Client: What is the target, and where is its site?

Consultant: It is a thermonuclease family protein from Alphaproteobacteria, possibly a single domain of it. The site spans helices and neighbouring loops.

Client: This is the target sequence: MVDGDTFWFRGEKIRIADIDTPELSPPRCEHERELGLAAEKRLLDILNSGPLSFKTTARDEDRFGRKLRIVYRERRSVGDILIAQGLARKWQGSRRSWCE

And this is the starting antibody Fv: VH: EVQLVESGPALVKPTQTLTLTCSFSGFSSSLSDFSVSWIRQPPGKALEWLALINSVVGVTYITYSSSLKTRLTISKDTSKSQVVLTMTNMDPVDTATYYCARTDIETELGAFGFDLWGRGTLVTVSS VL: QPVLTQPPSASGTPGQRVTISCSGSSSKFGNYYISWYQQVPGTAPKLLIYGNDDRPSGVPDRFSGSKSATSASLAISGLQSEDEADYYCAALDDSSGLRWVFGGGTKLTVL

Here is the predicted structure of the unmutated complex.
Amino acid sequence: MVDGDTFWFRGEKIRIADIDTPELSPPRCEHERELGLAAEKRLLDILNSGPLSFKTTARDEDRFGRKLRIVYRERRSVGDILIAQGLARKWQGSRRSWCE
Amino acid sequence: EVQLVESGPALVKPTQTLTLTCSFSGFSSSLSDFSVSWIRQPPGKALEWLALINSVVGVTYITYSSSLKTRLTISKDTSKSQVVLTMTNMDPVDTATYYCARTDIETELGAFGFDLWGRGTLVTVSS
Amino acid sequence: QPVLTQPPSASGTPGQRVTISCSGSSSKFGNYYISWYQQVPGTAPKLLIYGNDDRPSGVPDRFSGSKSATSASLAISGLQSEDEADYYCAALDDSSGLRWVFGGGTKLTVL
């Protein structure tokens, strides 16, 4: 587990492609830290609760070597679960501020 | 078993502030992992979502209907197992049955529908 | 604010299959998770379908949901007189903060 949108799976670093979560390294404010820790905890709970499946995106890796995947728990996107809980936002090409 | 119960005044005069409380009954624990919304329905008309308050892994998230956001405030009192909605500057067109409802977000799959509703409370706004 | 559009009414006879549509004004409709609610007059809404096509425990399997990129449908097979009610679709939109939206409702009459 790395943070709310990135985790290790079978030796590969997976980035959930369709979302962005608060940054923990370092957070820019206390609110971002709290949300980021919550997102990380919630992602861990989801990943440990049952079988996963993955869908590749048009680009297989980002510039940091992370595998870009849409991650599913059964028939639901894990990214969409986090968004619905207020712990993530739809990815729009760049990070958005979580402060203020 | 858990139930939601709305409480508040049945009659409000125009311009007054409405305060509604949603209480969880039959349950003594906190609202730590819940999503609660207020939804209203004018007599004979459609359901209208008003506001949401989430508490997930100890973090609170709040949103409001875009058309009503300047008039609404939602809050949570976890010590009382209550969610409170206030709506300012009430008008006769705000006459409606007001519901509180939840989505069950303790399961990772349960955030996609209102699975528990209160019985509703009718609020009439009349001079 | 996105809009969910439903026909104002629908009807059928006992035993028939009826569908109720829900379409969205937003290009993001394909990403929505649609839920459906039954409201018998004078009562609170009851969840029938969540996550486009899942049924909560206690809802008969003659109620089913489906979803495409531009519309969603609630299907009621084996129509019964007690199915006469109002039906609403809803979605959680995330475009500028999380906001629920309901359709305008469909009054189902059982002939």
């Amino acid at each position: 587990m790395v943070d709310g949108d990135t985790f290790w799976f079978r030796g590969e670093k997976i980035r959930i492609a369709d979302i962005d979560t608060p940054e923990l390294s370092p957070p820019r404010c206390e609110h971002e830290r709290e949300l980021g820790l919550a997102a990380e905890k919630r992602l861990l709970d989801i990943l440990n609760s049952g079988p996963l499946s993955f869908k590749t995106t048009a680009r297989d890796e980002d510039r940091f070597g992370r595998k870009l995947r849409i991650v599913y728990r059964e028939r639901r996107s894990v990214g969409d679960i986090l968004i619905a809980q207020g712990l993530a936002r739809k990815w729009q090409g760049s990070r958005r501020s979580w402060c203020e | 078993e858990v139930q939601l119960v709305e409480s508040g005044p049945a009659l409000v005069k125009p311009t007054q502030t409405l305060t509604l409380t949603c209480s969880f009954s039959g349950f003594s624990s906190s609202l730590s992992d819940f999503s609660v919304s207020w939804i209203r329905q004018p007599p004979g008309k459609a359901l209208e979502w008003l506001a949401l308050i989430n508490s997930v892994v100890g973090v609170t998230y709040i949103t409001y209907s875009s058309s009503l956001k300047t008039r609404l405030t939602i809050s949570k009192d976890t010590s009382k197992s209550q969610v409170v909605l206030t709506m300012t500057n009430m008008d006769p067109v705000d006459t409606a049955t007001y519901y509180c409802a939840r989505t069950d977000i303790e399961t990772e799959l349960g955030a996609f529908g209102f699975d528990l509703w209160g019985r509703g409370t009718l609020v009439t706004v009349s001079s | 604010q996105p809009v969910l559009t439903q026909p104002p009414s629908a009807s059928g006879t006992p035993g028939q299959r009826v569908t109720i549509s829900c379409s969205g004004s937003s290009s993001k409709f394909g990403n929505y998770y649609i839920s459906w609610y039954q409201q018998v007059p004078g009562t609170a809404p009851k969840l029938l379908i969540y996550g486009n096509d899942d049924r909560p425990s206690g809802v008969p399997d003659r109620f089913s949901g489906s979803k495409s990129a531009t519309s969603a449908s609630l299907a009621i097979s084996g129509l019964q007189s007690e199915d006469e009610a109002d039906y609403y679709c809803a979605a959680l939109d995330d475009s500028s903060g999380l906001r629920w939206v309901f359709g305008g409702g469909t009054k189902l009459t059982v002939l």

Consultant: All structures and changes in binding here come from computation, not measurement. Numbering is sequential along each chain. Antibody residues carry VH or VL, and the others belong to the target. Each mutant is compared with the parent sequence, the best design so far.

Client: What happens with VH N54L and VH F112G?

Consultant: Predicted affinity decreases sharply. In the parent, VH Asn54 grazes Ala84, Gln85 and Gly86, while VH Phe112 in CDR-H3 rests against Arg76 and Ile81. The mutant has no reliable pose. Removing the ring plausibly leaves a cavity, though either substitution could contribute.

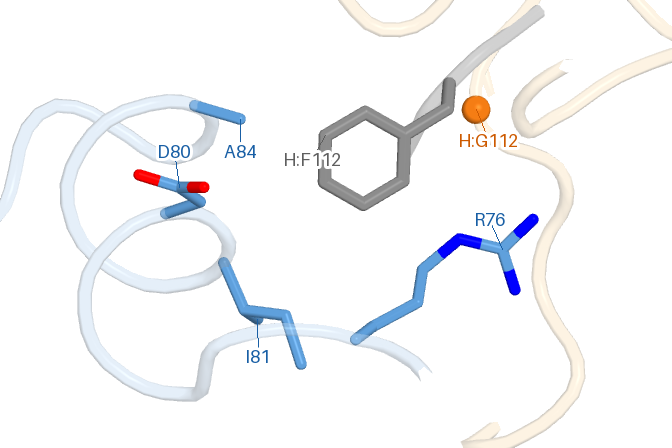
VH F112G on the parent's pose near Arg76, Asp80, Ile81 and Ala84, with the old side chain gray, the new orange and target residues blue. Each close-up shows one of several predicted models, with close polar atoms joined by dashes; only those that persist from model to model count as bonds in the text.

Client: And VH L109G with VL L98F?

Consultant: The pair is predicted to be severely damaging. VH Leu109 normally leans on Arg76, and VL Leu98 on Ile83 and Ala84. Glycine may remove useful surface and phenylalanine may crowd its neighbours, but no dependable pose shows which matters.

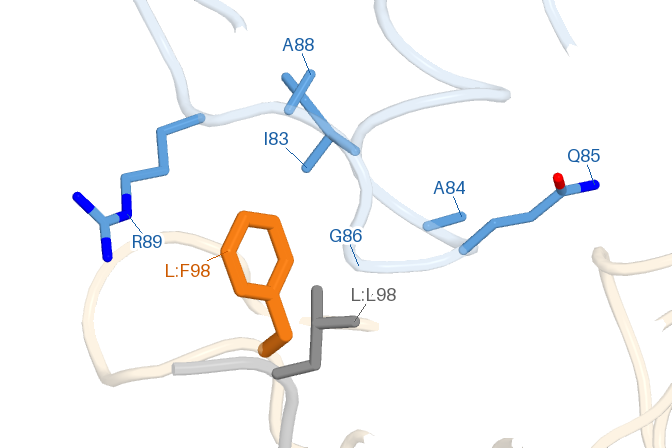
VL L98F on the parent's pose, near Ile83 and Ala84.

Client: How about VH N54Q and VH V57S, in CDR-H2?

Consultant: They are predicted to be tolerated, with no clear gain. The longer VH Gln54 hydrogen-bonds to the backbone of Ala84 and Gln85. VH Ser57 keeps valine's contact with Ala38 but loses Lys41 and Arg42. These effects may cancel, and the parent stays.

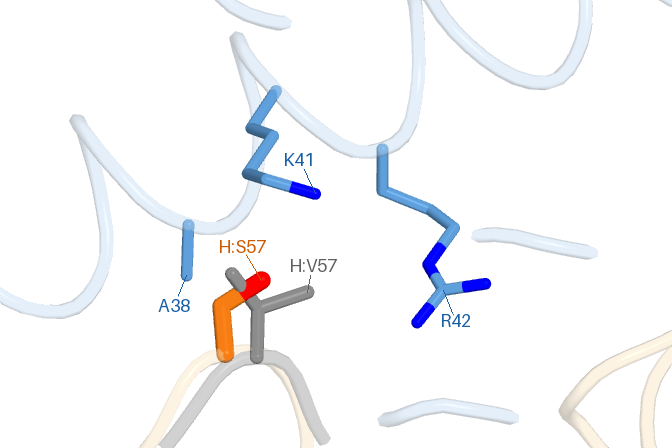
VH V57S beside Ala38, Lys41 and Arg42.

Client: What of VL Y33W with VL L98K?

Consultant: This mutant is predicted to bind far more weakly. VL Tyr33 in CDR-L1 lies against Arg76 and hydrogen-bonds to Asp80. Tryptophan lacks its hydroxyl, and lysine brings charge toward nonpolar Ile83 and Ala84. Either could explain why no convincing complex emerges.

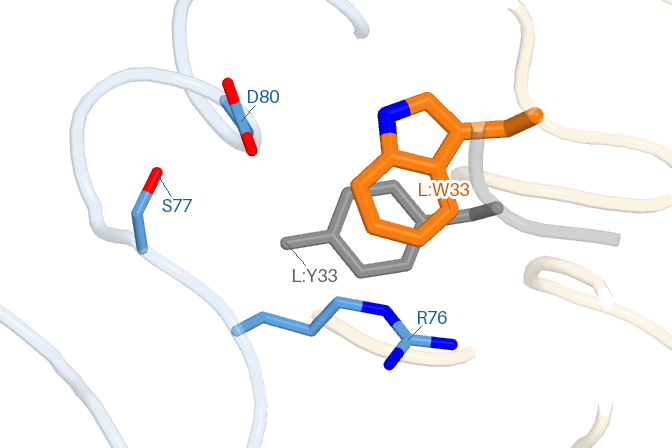
VL Y33W near Arg76, Ser77 and Asp80.

Client: And VH Y61I plus VH I105T?

Consultant: Predicted affinity is essentially unchanged. VH Ile61 keeps tyrosine's contact with Gly86 and adds Leu35, so a ring seems unnecessary there. VH Thr105 loses isoleucine's faint contacts with Arg42 and Gln85, and VL Leu98 leaves Ile83. The parent stays.

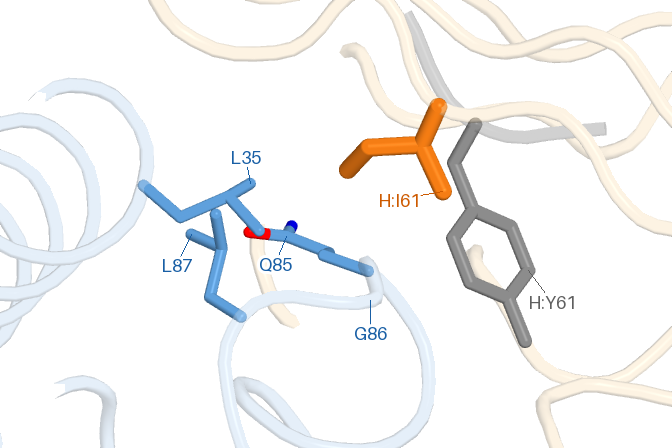
VH Y61I with Leu35, Gln85, Gly86 and Leu87.

Client: What do VH T107Y and VL G51Y do?

Consultant: Together they outperform the parent in silico. VL Gly51 in CDR-L2 offered only a backbone hydrogen bond to Arg76, whereas tyrosine lies against Arg76 and Asp80 and hydrogen-bonds to the latter. VH Tyr107 merely brushes Gln85, as threonine brushed Arg42. VH Phe112 also gains Asp80, and VL Tyr33 bonds to Lys90. The contacts suggest VL Tyr51 contributes more, although it is not isolated. Both substitutions enter the parent sequence.

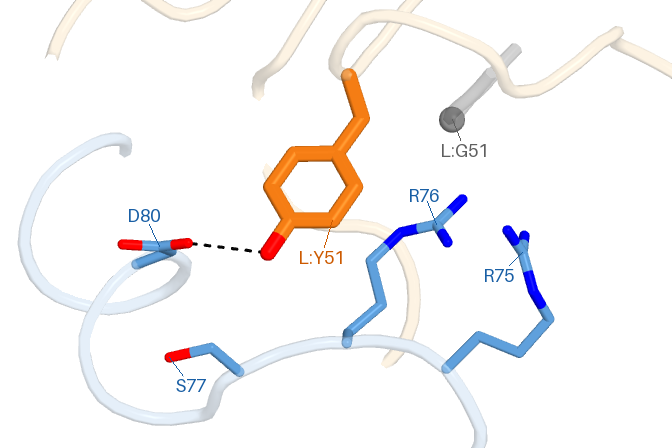
VL G51Y among Arg75, Arg76, Ser77 and Asp80.

Client: What about VH F112G with VL D54K?

Consultant: Predicted affinity decreases steeply, and the pose becomes uncertain. The ring covering Asp80, Ile81 and Ala84 disappears, while lysine replaces VL Asp54, which formed salt bridges with Arg75 and Arg76. Lost packing and charge repulsion are both plausible causes.

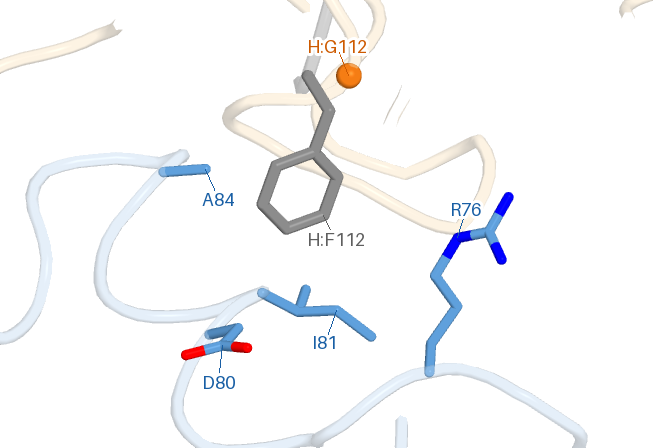
VH F112G on the parent's pose, near Arg76, Asp80, Ile81 and Ala84.

Client: And VH V59L with VH E106L?

Consultant: This mutant underperforms in silico. VH Leu59 meets Glu34, Leu35 and Ala38 just as valine did, and VH position 106 has no lasting target contact either way. Gln85 trades VH Ile105 for VH Val56. The contacts do not explain the decline.

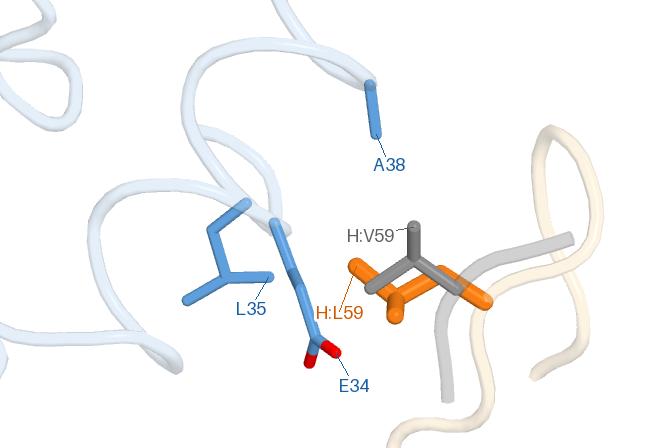
VH V59L against Glu34, Leu35 and Ala38.

Client: How do VH Y107L and VL L98I fare?

Consultant: They are predicted to weaken binding. VH Leu107 settles against Ile46, where tyrosine only skimmed Gln85, and VL Ile98 contacts Ile83 instead of Ala84. Losing Ala84 might matter, but the cause is unclear. A new hydrophobic contact evidently guarantees nothing.

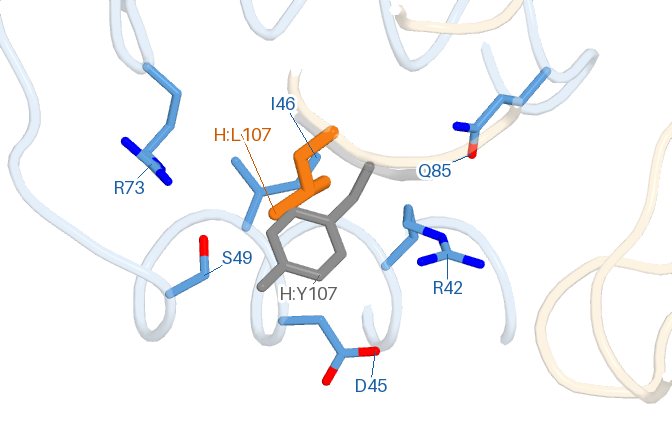
VH Y107L near Arg42, Ile46, Arg73 and Gln85.

Client: What about VH T60R and VL D54R?

Consultant: Predicted affinity decreases. VL Arg54 hydrogen-bonds to the backbone of Arg75, but gives up aspartate's salt bridges and puts like charges close together, a likely penalty. VH Arg60 loses threonine's slight touch on His31, and VL Tyr50 stops resting against Arg76.

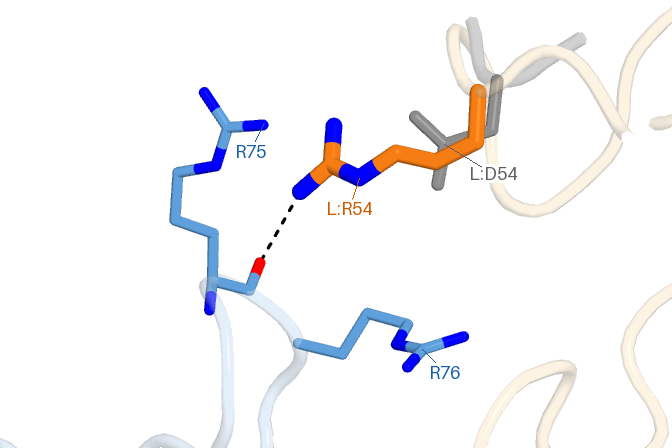
VL D54R beside Arg75 and Arg76.

Client: And VH Y61E with VL D53L?

Consultant: The combination is predicted to be very damaging, leaving no trustworthy pose. Glutamate puts charge where VH Tyr61 covered Gly86, a spot that accepted isoleucine. Leucine removes the salt bridge from VL Asp53 to Arg75. Their effects cannot be separated here.

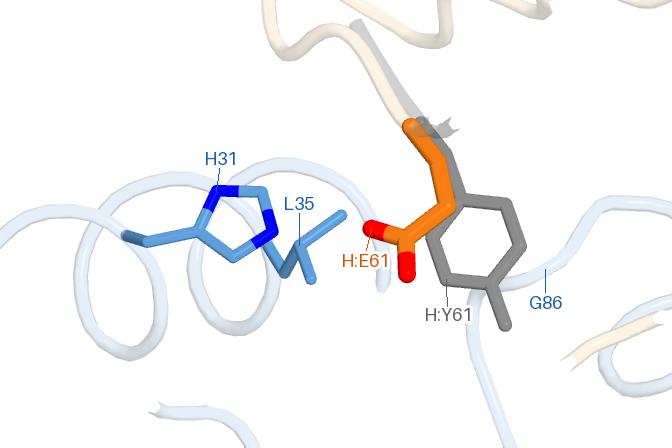
VH Y61E on the parent's pose, near His31, Leu35 and Gly86.

Client: What happens with VL Y50E and VL G97P?

Consultant: Predicted affinity increases. The framework residue VL Tyr50 touched and hydrogen-bonded to Arg76; glutamate forms a salt bridge instead, which suits this basic patch. VL position 97 stays off the target, though proline might stiffen CDR-L3. Elsewhere, a backbone hydrogen bond links VH Ile105 with Arg42, while that between VL Ser95 and Arg96 disappears. Both substitutions are carried forward.

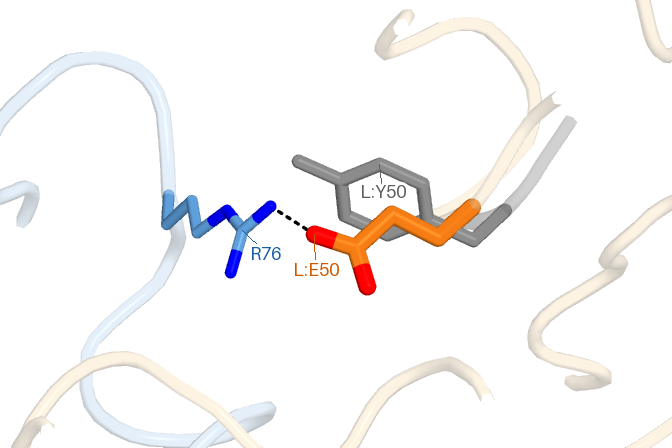
VL Y50E next to Arg76.

Client: How about VH F112A with VL Y51G?

Consultant: This mutant underperforms badly in silico and has no credible pose. In the parent, both rings cover Arg76 and Asp80. VH Phe112 also reaches Ile81 and Ala84, and VL Tyr51 hydrogen-bonds to Asp80 and the Ser77 backbone. Such small replacements probably hollow out the interface.

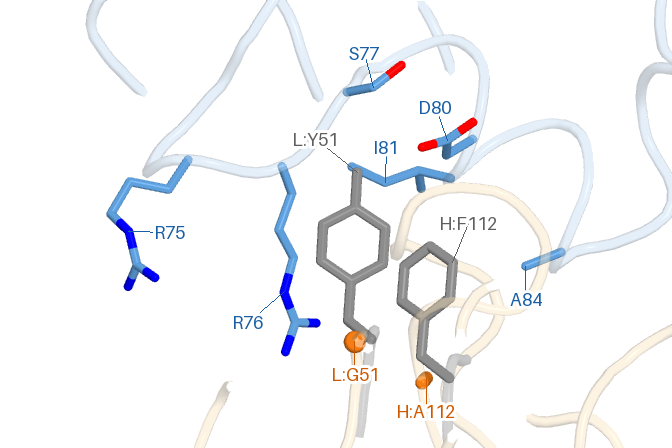
VH F112A and VL Y51G on the parent's pose, around Arg76, Ser77, Asp80, Ile81 and Ala84.

Client: And VH E108D with VL Y51G?

Consultant: It is predicted to bind much more weakly. VH Glu108 in CDR-H3 contacted Ile46 and hydrogen-bonded with Ser49 and Gln85; the shorter aspartate only grazes Arg73 and Ile81. VL Gly51 hardly reaches Arg76 and loses tyrosine's hydrogen bonds. VH Leu109 also leaves Ile81, and VH Ala111 leaves Ala84. Lost reach at both positions may be responsible.

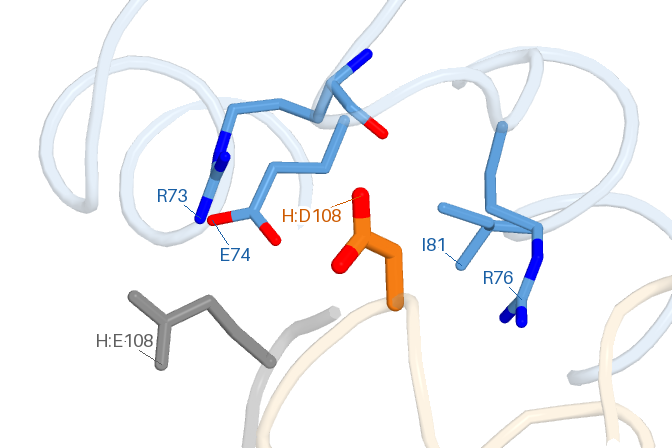
VH E108D near Arg73, Glu74, Arg76 and Ile81, with the old binder laid onto the new pose.

Client: What of VL Y33S and VL Y51Q?

Consultant: Predicted affinity decreases greatly, with no well-defined complex. Both tyrosines rested against Asp80 and hydrogen-bonded to it, and VL Tyr33 also bonded to Lys90. Serine and glutamine can form hydrogen bonds too, so ring shape and reach probably matter.

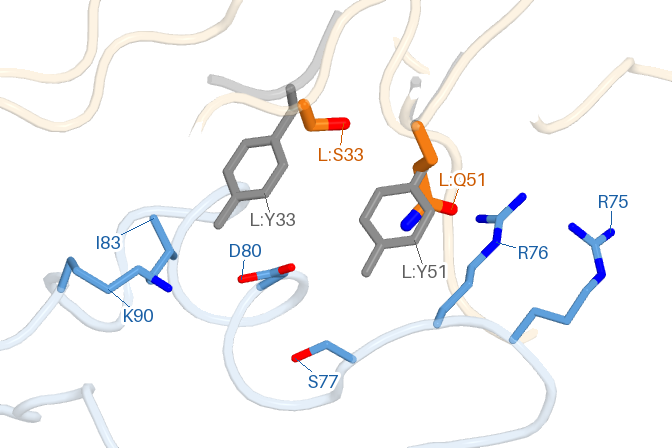
VL Y33S and VL Y51Q near Arg76, Ser77, Asp80 and Lys90.

Client: And VH S55T with VL D53S?

Consultant: The pair is predicted to be advantageous. VL Asp53 only skims Arg75 in this parent, and serine makes no stable target contact; nor does either residue at VH position 55. Nearby, VH Val56 gains Gln85 and VH Val57 gains Ala38 and Arg42, although VH Val59 leaves Ala38 and hydrogen bonds to Gln85 and Arg42 are lost. CDR-H2 may sit differently, but that is an inference. Both substitutions are kept.

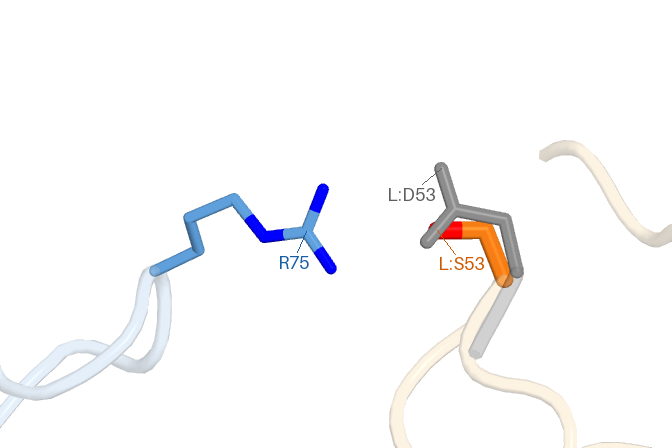
VL D53S near Arg75.

Client: Which design is best overall?

Consultant: That last mutant, which is predicted to bind far more tightly than the start and has a confidently modelled interface. It carries VH S55T and T107Y, and VL Y50E, G51Y, D53S and G97P.

Its sequence is: VH: EVQLVESGPALVKPTQTLTLTCSFSGFSSSLSDFSVSWIRQPPGKALEWLALINTVVGVTYITYSSSLKTRLTISKDTSKSQVVLTMTNMDPVDTATYYCARTDIEYELGAFGFDLWGRGTLVTVSS VL: QPVLTQPPSASGTPGQRVTISCSGSSSKFGNYYISWYQQVPGTAPKLLIEYNSDRPSGVPDRFSGSKSATSASLAISGLQSEDEADYYCAALDDSSPLRWVFGGGTKLTVL

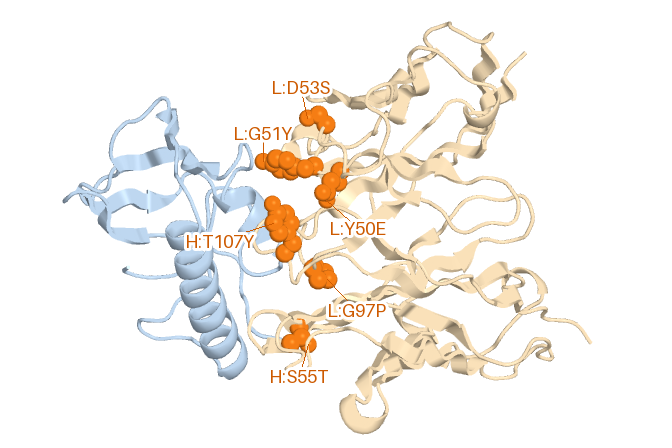
The final complex, with the target pale blue, the binder pale orange and side chains differing from the start as orange spheres.

Client: So what does this target want from a binder?

Consultant: The predictions favor aromatic rings around Arg76, Asp80, Ile81 and Ala84: phenylalanine at VH 112, and tyrosines at VL 33 and 51, whose hydroxyls can also bond to Asp80. They favor acids at VL 50 and 54 to pair with Arg76, whereas VL 53 can do without one. At VH 108 they prefer glutamate, long enough to reach Ser49 and Arg73.

Nonpolar side chains complete the modelled interface, with VH Leu109 against Ile46 and Ile81, and VH Val56, Val57 and Val59 along Gln85, Ala38 and Leu35 respectively.

Substitutions came in pairs, so individual effects remain inferred. Still, the predictions argue against shrinking the central rings or VH residues 108 and 109, replacing VL Tyr33 or Leu98, putting positive charge at VL 54, or placing an acid at VH 61.